Side-chain swaps in a minibinder against the PTS system cellobiose-specific IIA component

The target was the PTS system cellobiose-specific IIA component from Bacillota.

Target sequence: MKDLELISFQIISAVGSARSLYIEAIQEAKNKNFKRAKSLVEEGSSQFIEGHRAHTKLIQEEANINDISINLLLVHAEDQLMSVDTFKIIAEEFIEIYEKLDYKEIL

Starting 70-residue minibinder: MTKKEKVKEIKKFMRTIIEKQEKLGFGKEASKLVKEGVEILETVDEESSDEELDEVIKRMKIIILKLDNL

Predicted structure:
């Protein structure tokens, strides 16, 4: 049985996990733990892919049924999905910045 | 409460859990609790026993309390 609300919760959970990992990665990079920071970004990307897969499945099923019902939970899930990609980009940039700052301090 | 009403209540608790995570800024512990909530929600539906549904309601309330104490 298809449960739009359950799929929306699954998207939000996966995206939330990814966002948390990206935020943690920035903190690790700030503390000069660059290998761990990069590992956290990779883990976050894995979680994001899971959320994106659930979202893609939902869109395909809604199109096949040709009876689409929009609710605020689904809109919220899509909003969260889009915003988390931004957090990945930010985390990657901060890791690069902190690495460059650390290199200068050595020199 | 009917089984349908219990499932609806469980989903209402899940929405509350998500809202609390967002207010807490997506910290590691909050995100872990949200994932736990979704995993618990996945174990039941309207055909589950009343005992299973009641246990899930109890577990959802515990998750909310943990979020409130972060």

All structures and outcomes described here were computed, so they are predictions and not measurements of affinity.

The first design carried the swap Ile18Val in the binder's first helix, and predicted affinity stayed about the same. Valine lay against target Phe9 and Ile12 as isoleucine had, suggesting that the extra carbon was dispensable, although binder Lys11 lost contact with Phe9. The starting sequence remained the baseline.

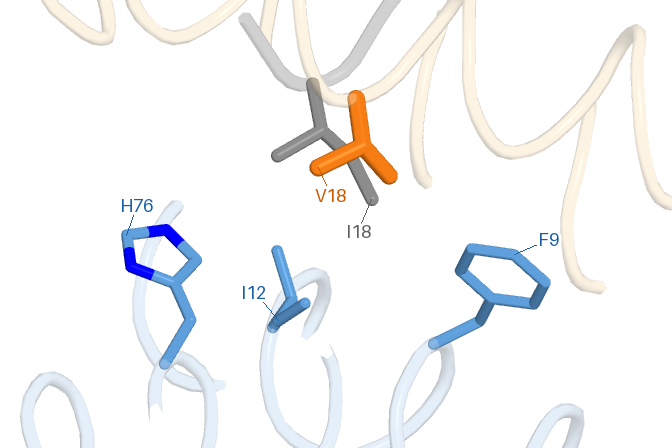
Ile18Val beside target Phe9, Ile12 and His76, with the old side chain in gray, the new one in orange and target residues in blue. Each close-up shows one of several predicted models, with close polar atoms joined by dashes; a bond that most other predictions lack is treated as absent in the text.

Phe26Asn, in the loop after that helix, also left predicted binding essentially unchanged. Phenylalanine had rested against target Gly16 and Arg19 and made a backbone hydrogen bond to Ser20. Asparagine kept only Arg19 but hydrogen-bonded to it, perhaps offsetting the lost contacts. The swap was not retained.

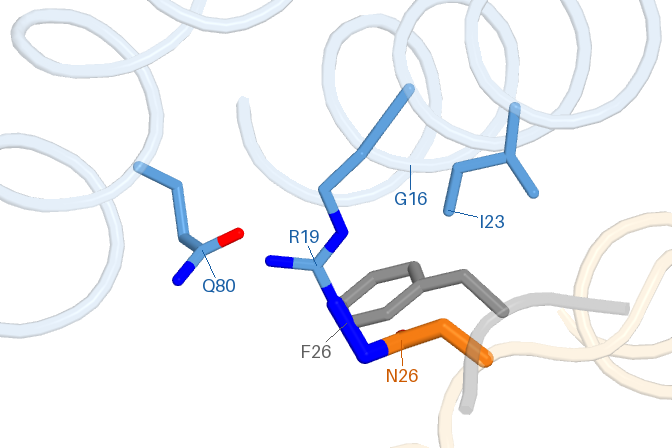
Phe26Asn with target Gly16, Arg19, Ile23 and Gln80.

Val38Arg and Leu41Met, combined in the second helix, were predicted to weaken binding severely. The original pair had covered target Leu6, Phe9, Gln10 and Ser13, whereas the variant could not be placed reliably. A long, charged arginine may have suited this partly hydrophobic patch poorly, but neither swap was tested alone.

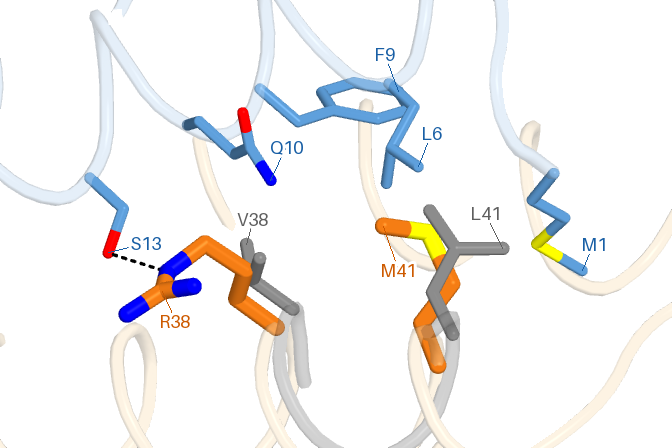
Val38Arg and Leu41Met with target Met1, Leu6, Phe9, Gln10 and Ser13.

With Val34Tyr and Val38His in the same helix, predicted affinity was far lower. Both valines had touched target Ser13, and binder Val38 also met Phe9 and Gln10. No dependable model of the complex emerged; one inference is that the rings needed more room than these compact side chains had occupied.

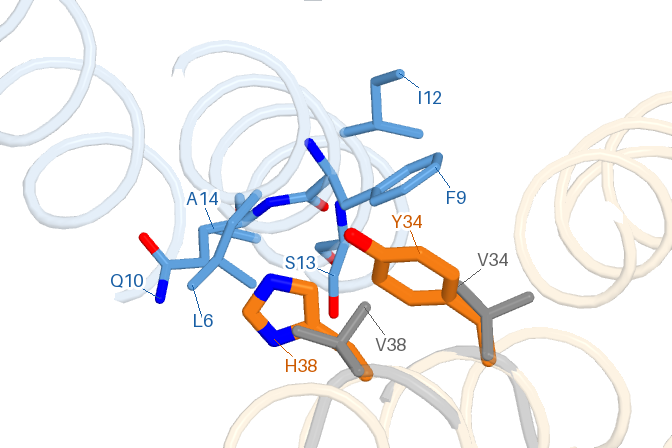
Val34Tyr and Val38His laid onto the baseline's pose, with target Leu6, Phe9, Gln10, Ile12, Ser13 and Ala14.

The predicted effect of Ser31Lys, also in the second helix, was strongly negative. Serine had only grazed target Gly16, Ser17 and Ser20, yet with lysine the binding mode became uncertain. A position with little contact can still be tightly confined, and lysine was probably too long for this one.

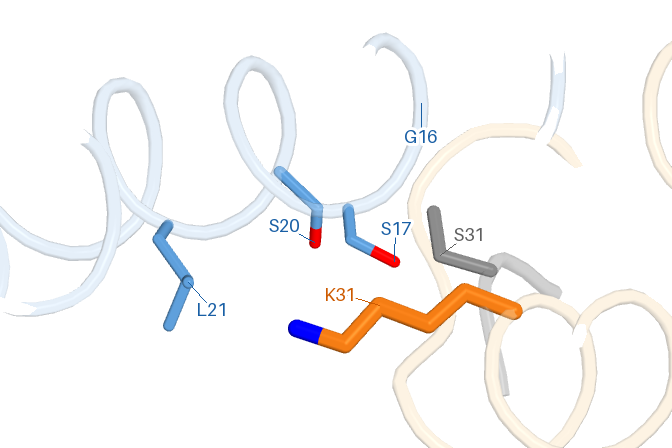
Ser31Lys with target Gly16, Ser17, Ser20 and Leu21.

Back in the loop, Phe26Ser made no appreciable difference to predicted affinity and was set aside. Serine gave up target Gly16 while keeping the contact with Arg19 and the backbone hydrogen bond to Ser20. As with asparagine, this suggested that the phenyl ring itself contributed little.

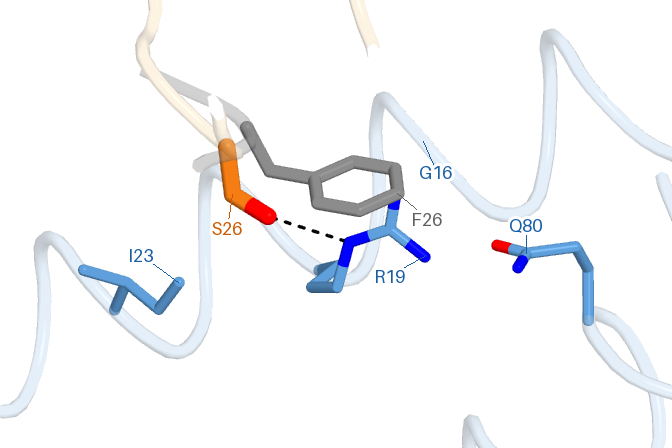
Phe26Ser with target Gly16, Arg19, Ile23 and Gln80.

Ile18Phe in the first helix was expected to hurt binding badly. Isoleucine had fitted against target Phe9 and Ile12, but the variant found no convincing placement. Since valine had been tolerated and all three residues are hydrophobic, size or shape was the likely obstacle.

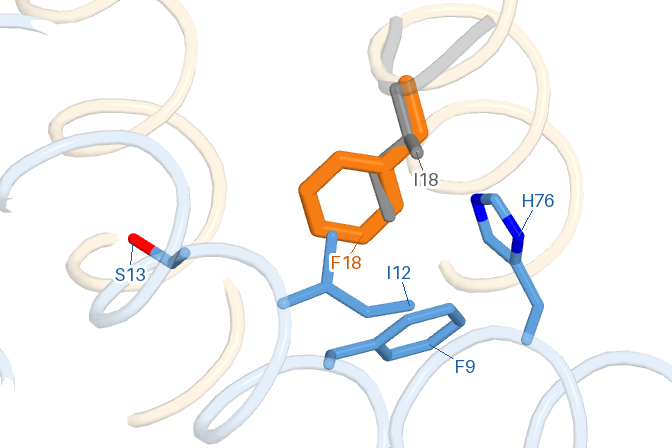
Ile18Phe with target Phe9, Ile12, Ser13 and His76.

Glu42Gln, in the second helix, lowered predicted affinity. Glutamate had hydrogen-bonded to target Gln10, whereas glutamine simply leaned on Leu6. The carboxylate may have been the better acceptor for the target's amide. The baseline was still the starting sequence.

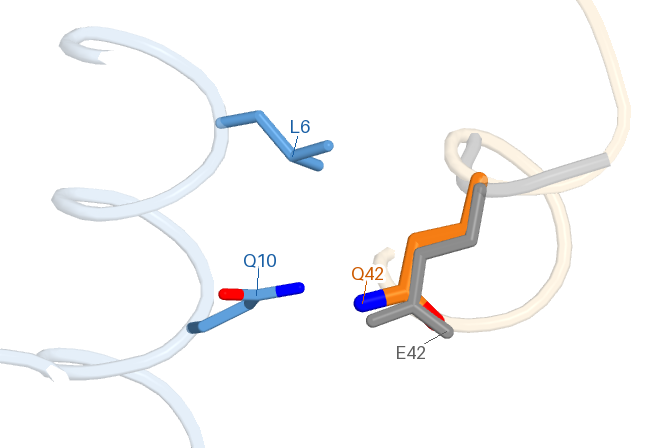
Glu42Gln with target Leu6 and Gln10.

The next design paired Phe26Tyr in the loop with Lys28Ile in the second helix, and predicted affinity increased. Tyrosine preserved the phenylalanine's contacts, added packing against target Ser20 and formed a hydrogen bond to Gln80, as its hydroxyl allows. Lysine had sat near target Arg36, another positive charge; isoleucine removed that pairing and settled against Ser20, Leu21 and Glu24. Binder Ser31 and the backbone of Gly27 also gained hydrogen bonds to target Ser20. Either swap or both could have been responsible, and they entered the baseline together.

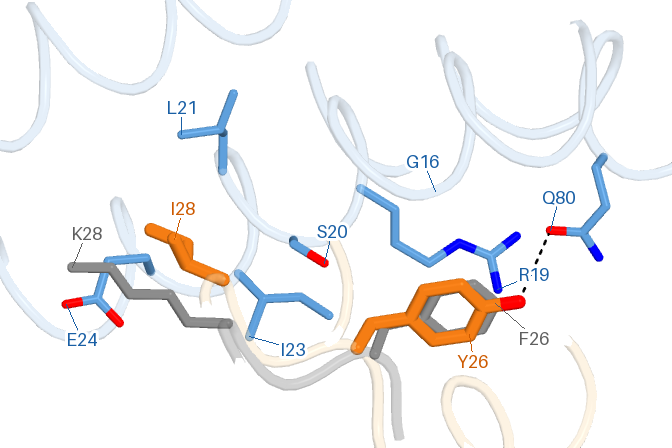
Phe26Tyr and Lys28Ile with target Gly16, Arg19, Ser20, Leu21, Ile23, Glu24 and Gln80.

On this new baseline, Ile28Phe was predicted to weaken binding greatly. Of the isoleucine's target partners, the ring kept Leu21 and lost Ser20 and Glu24. Hydrogen bonds from binder Gly27 to target Ser20 and from binder Ser31 to the target Gly16 backbone also disappeared, suggesting that the bulkier side chain disturbed the surrounding fit.

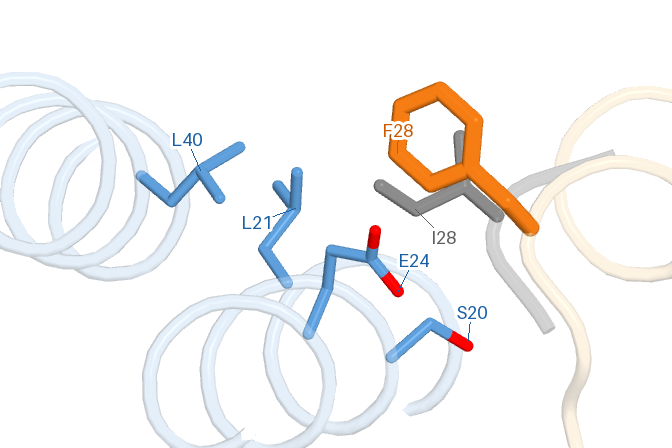
Ile28Phe with target Ser20, Leu21, Glu24 and Leu40.

With Ser31Thr, one helical turn further on, predicted affinity decreased. Serine had hydrogen-bonded to target Ser20 and the Gly16 backbone, while threonine merely packed against Ser17 and Ser20. Binder Gly27 lost its hydrogen bond to Ser20, and binder Ile28 its packing there. Alongside the lysine result, this implied little space for even an added methyl group.

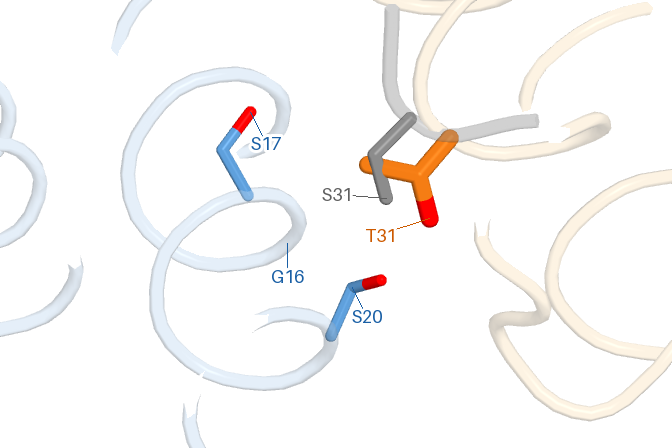
Ser31Thr with target Gly16, Ser17 and Ser20.

Combining Ile18Tyr in the first helix with Ile28Ala in the second gave a much lower predicted affinity. Binder Ile18 had lain against target Phe9 and Ile12, and binder Ile28 against Ser20, Leu21 and Glu24, but the new complex was too uncertain to interpret. Tyrosine may have been too bulky, as phenylalanine seemed to be at position 18, although the shorter alanine could also have contributed.

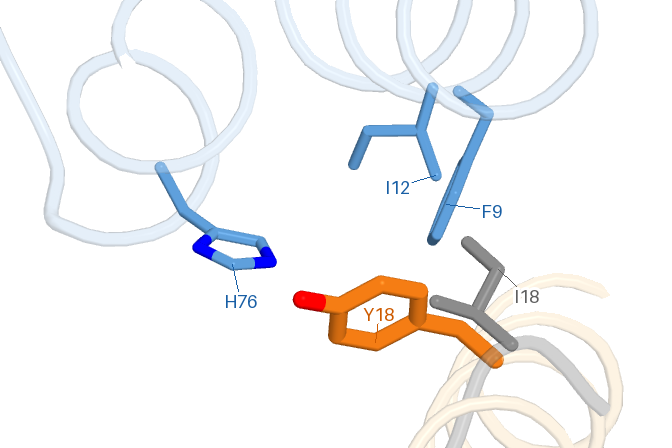
Ile18Tyr with target Phe9, Ile12 and His76.

Lys11Glu and Arg15Ala, both in the first helix, had a negative predicted effect. Each basic residue had formed a salt bridge with target Glu5. Glutamate instead brought a negative charge close to it, and alanine gave up the arginine's contact with target Leu73 and scarcely reached Phe9. Lost charge complementarity was a plausible cause, though the two swaps could not be separated.

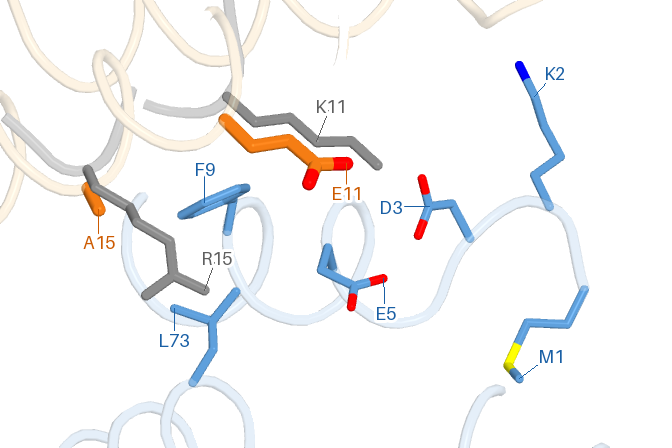
Lys11Glu and Arg15Ala with target Met1, Lys2, Asp3, Glu5, Phe9 and Leu73.

Gln21Arg, further along the first helix, was predicted to strengthen binding and joined the baseline. Glutamine had only brushed target Gly16 and Ser20, whereas arginine packed against Gly16 and hydrogen-bonded to the backbone of Ile12. Its longer reach probably brought a donor to that carbonyl, apparently outweighing the loss of the hydrogen bond between binder Gly27 and target Ser20.

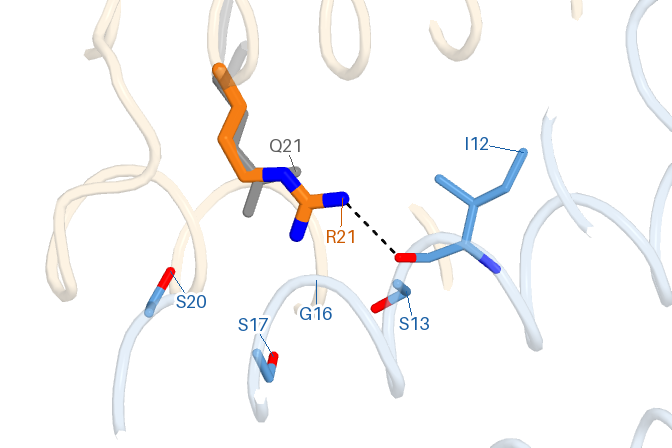
Gln21Arg with target Ile12, Ser13, Gly16, Ser17 and Ser20.

In the loop, Gly27Pro was expected to help and was carried forward. Like glycine, proline hardly reached target Ser20, so its own contacts did not explain the gain. Elsewhere, binder Arg21 added a hydrogen bond to the target Ser13 backbone and binder Ser31 came to rest against target Ser17, while binder Glu22 lost its hydrogen bond to target His76. Proline may have stiffened the loop in a favorable shape.

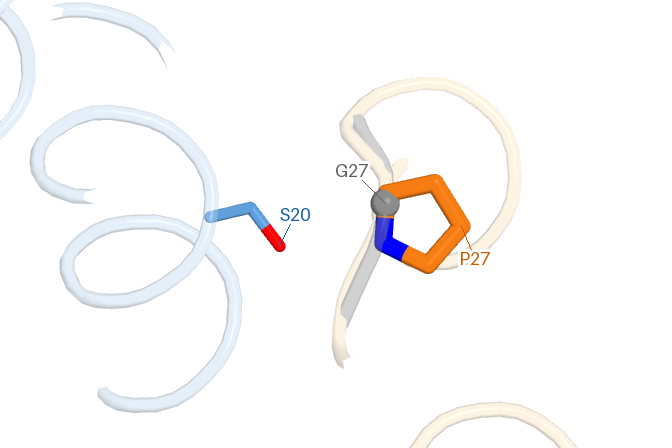
Gly27Pro with target Ser20.

Glu42Phe in the second helix left predicted affinity roughly level and was not kept. Glutamate had touched target Leu6 and hydrogen-bonded to Gln10; phenylalanine packed against both, and binder Val38 lost contact with Gln10. The ring's broader packing may have compensated for the missing hydrogen bond in a way that glutamine had not.

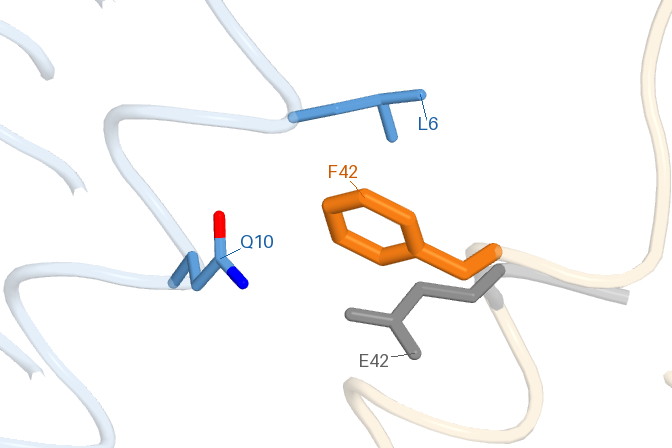
Glu42Phe with target Leu6 and Gln10.

The best design overall carried Gln21Arg, Phe26Tyr, Gly27Pro and Lys28Ile. Its predicted affinity was far higher than that of the starting sequence, and its interface was modelled with confidence.

Final sequence: MTKKEKVKEIKKFMRTIIEKREKLGYPIEASKLVKEGVEILETVDEESSDEELDEVIKRMKIIILKLDNL

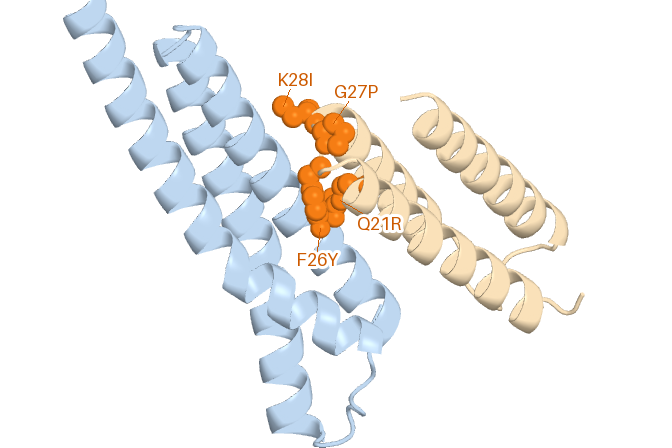
The whole final complex, with the target in pale blue, the binder in pale orange and the side chains that differ from the start as orange spheres.

Taken together, the predictions favored aliphatic side chains at binder positions 18, 34, 38 and 41, which with binder Met14 covered the target helix from Leu6 to Ser13. They also favored basic residues at 11 and 15 opposite target Glu5, arginine at 21 reaching the target backbone, proline at 27, and a small serine at 31 bonding to target Gly16 and Ser20. Tyrosine at 26 and isoleucine at 28 were favored as a pair around target Ser20, and position 42 accepted glutamate or phenylalanine against target Gln10.

The predictions argued against aromatic rings at binder positions 18 and 28, residues larger than serine at 31, and glutamine at 42. On the evidence of paired swaps only, they also disfavored bulky polar residues at 34 and 38 and the loss of positive charge facing target Glu5.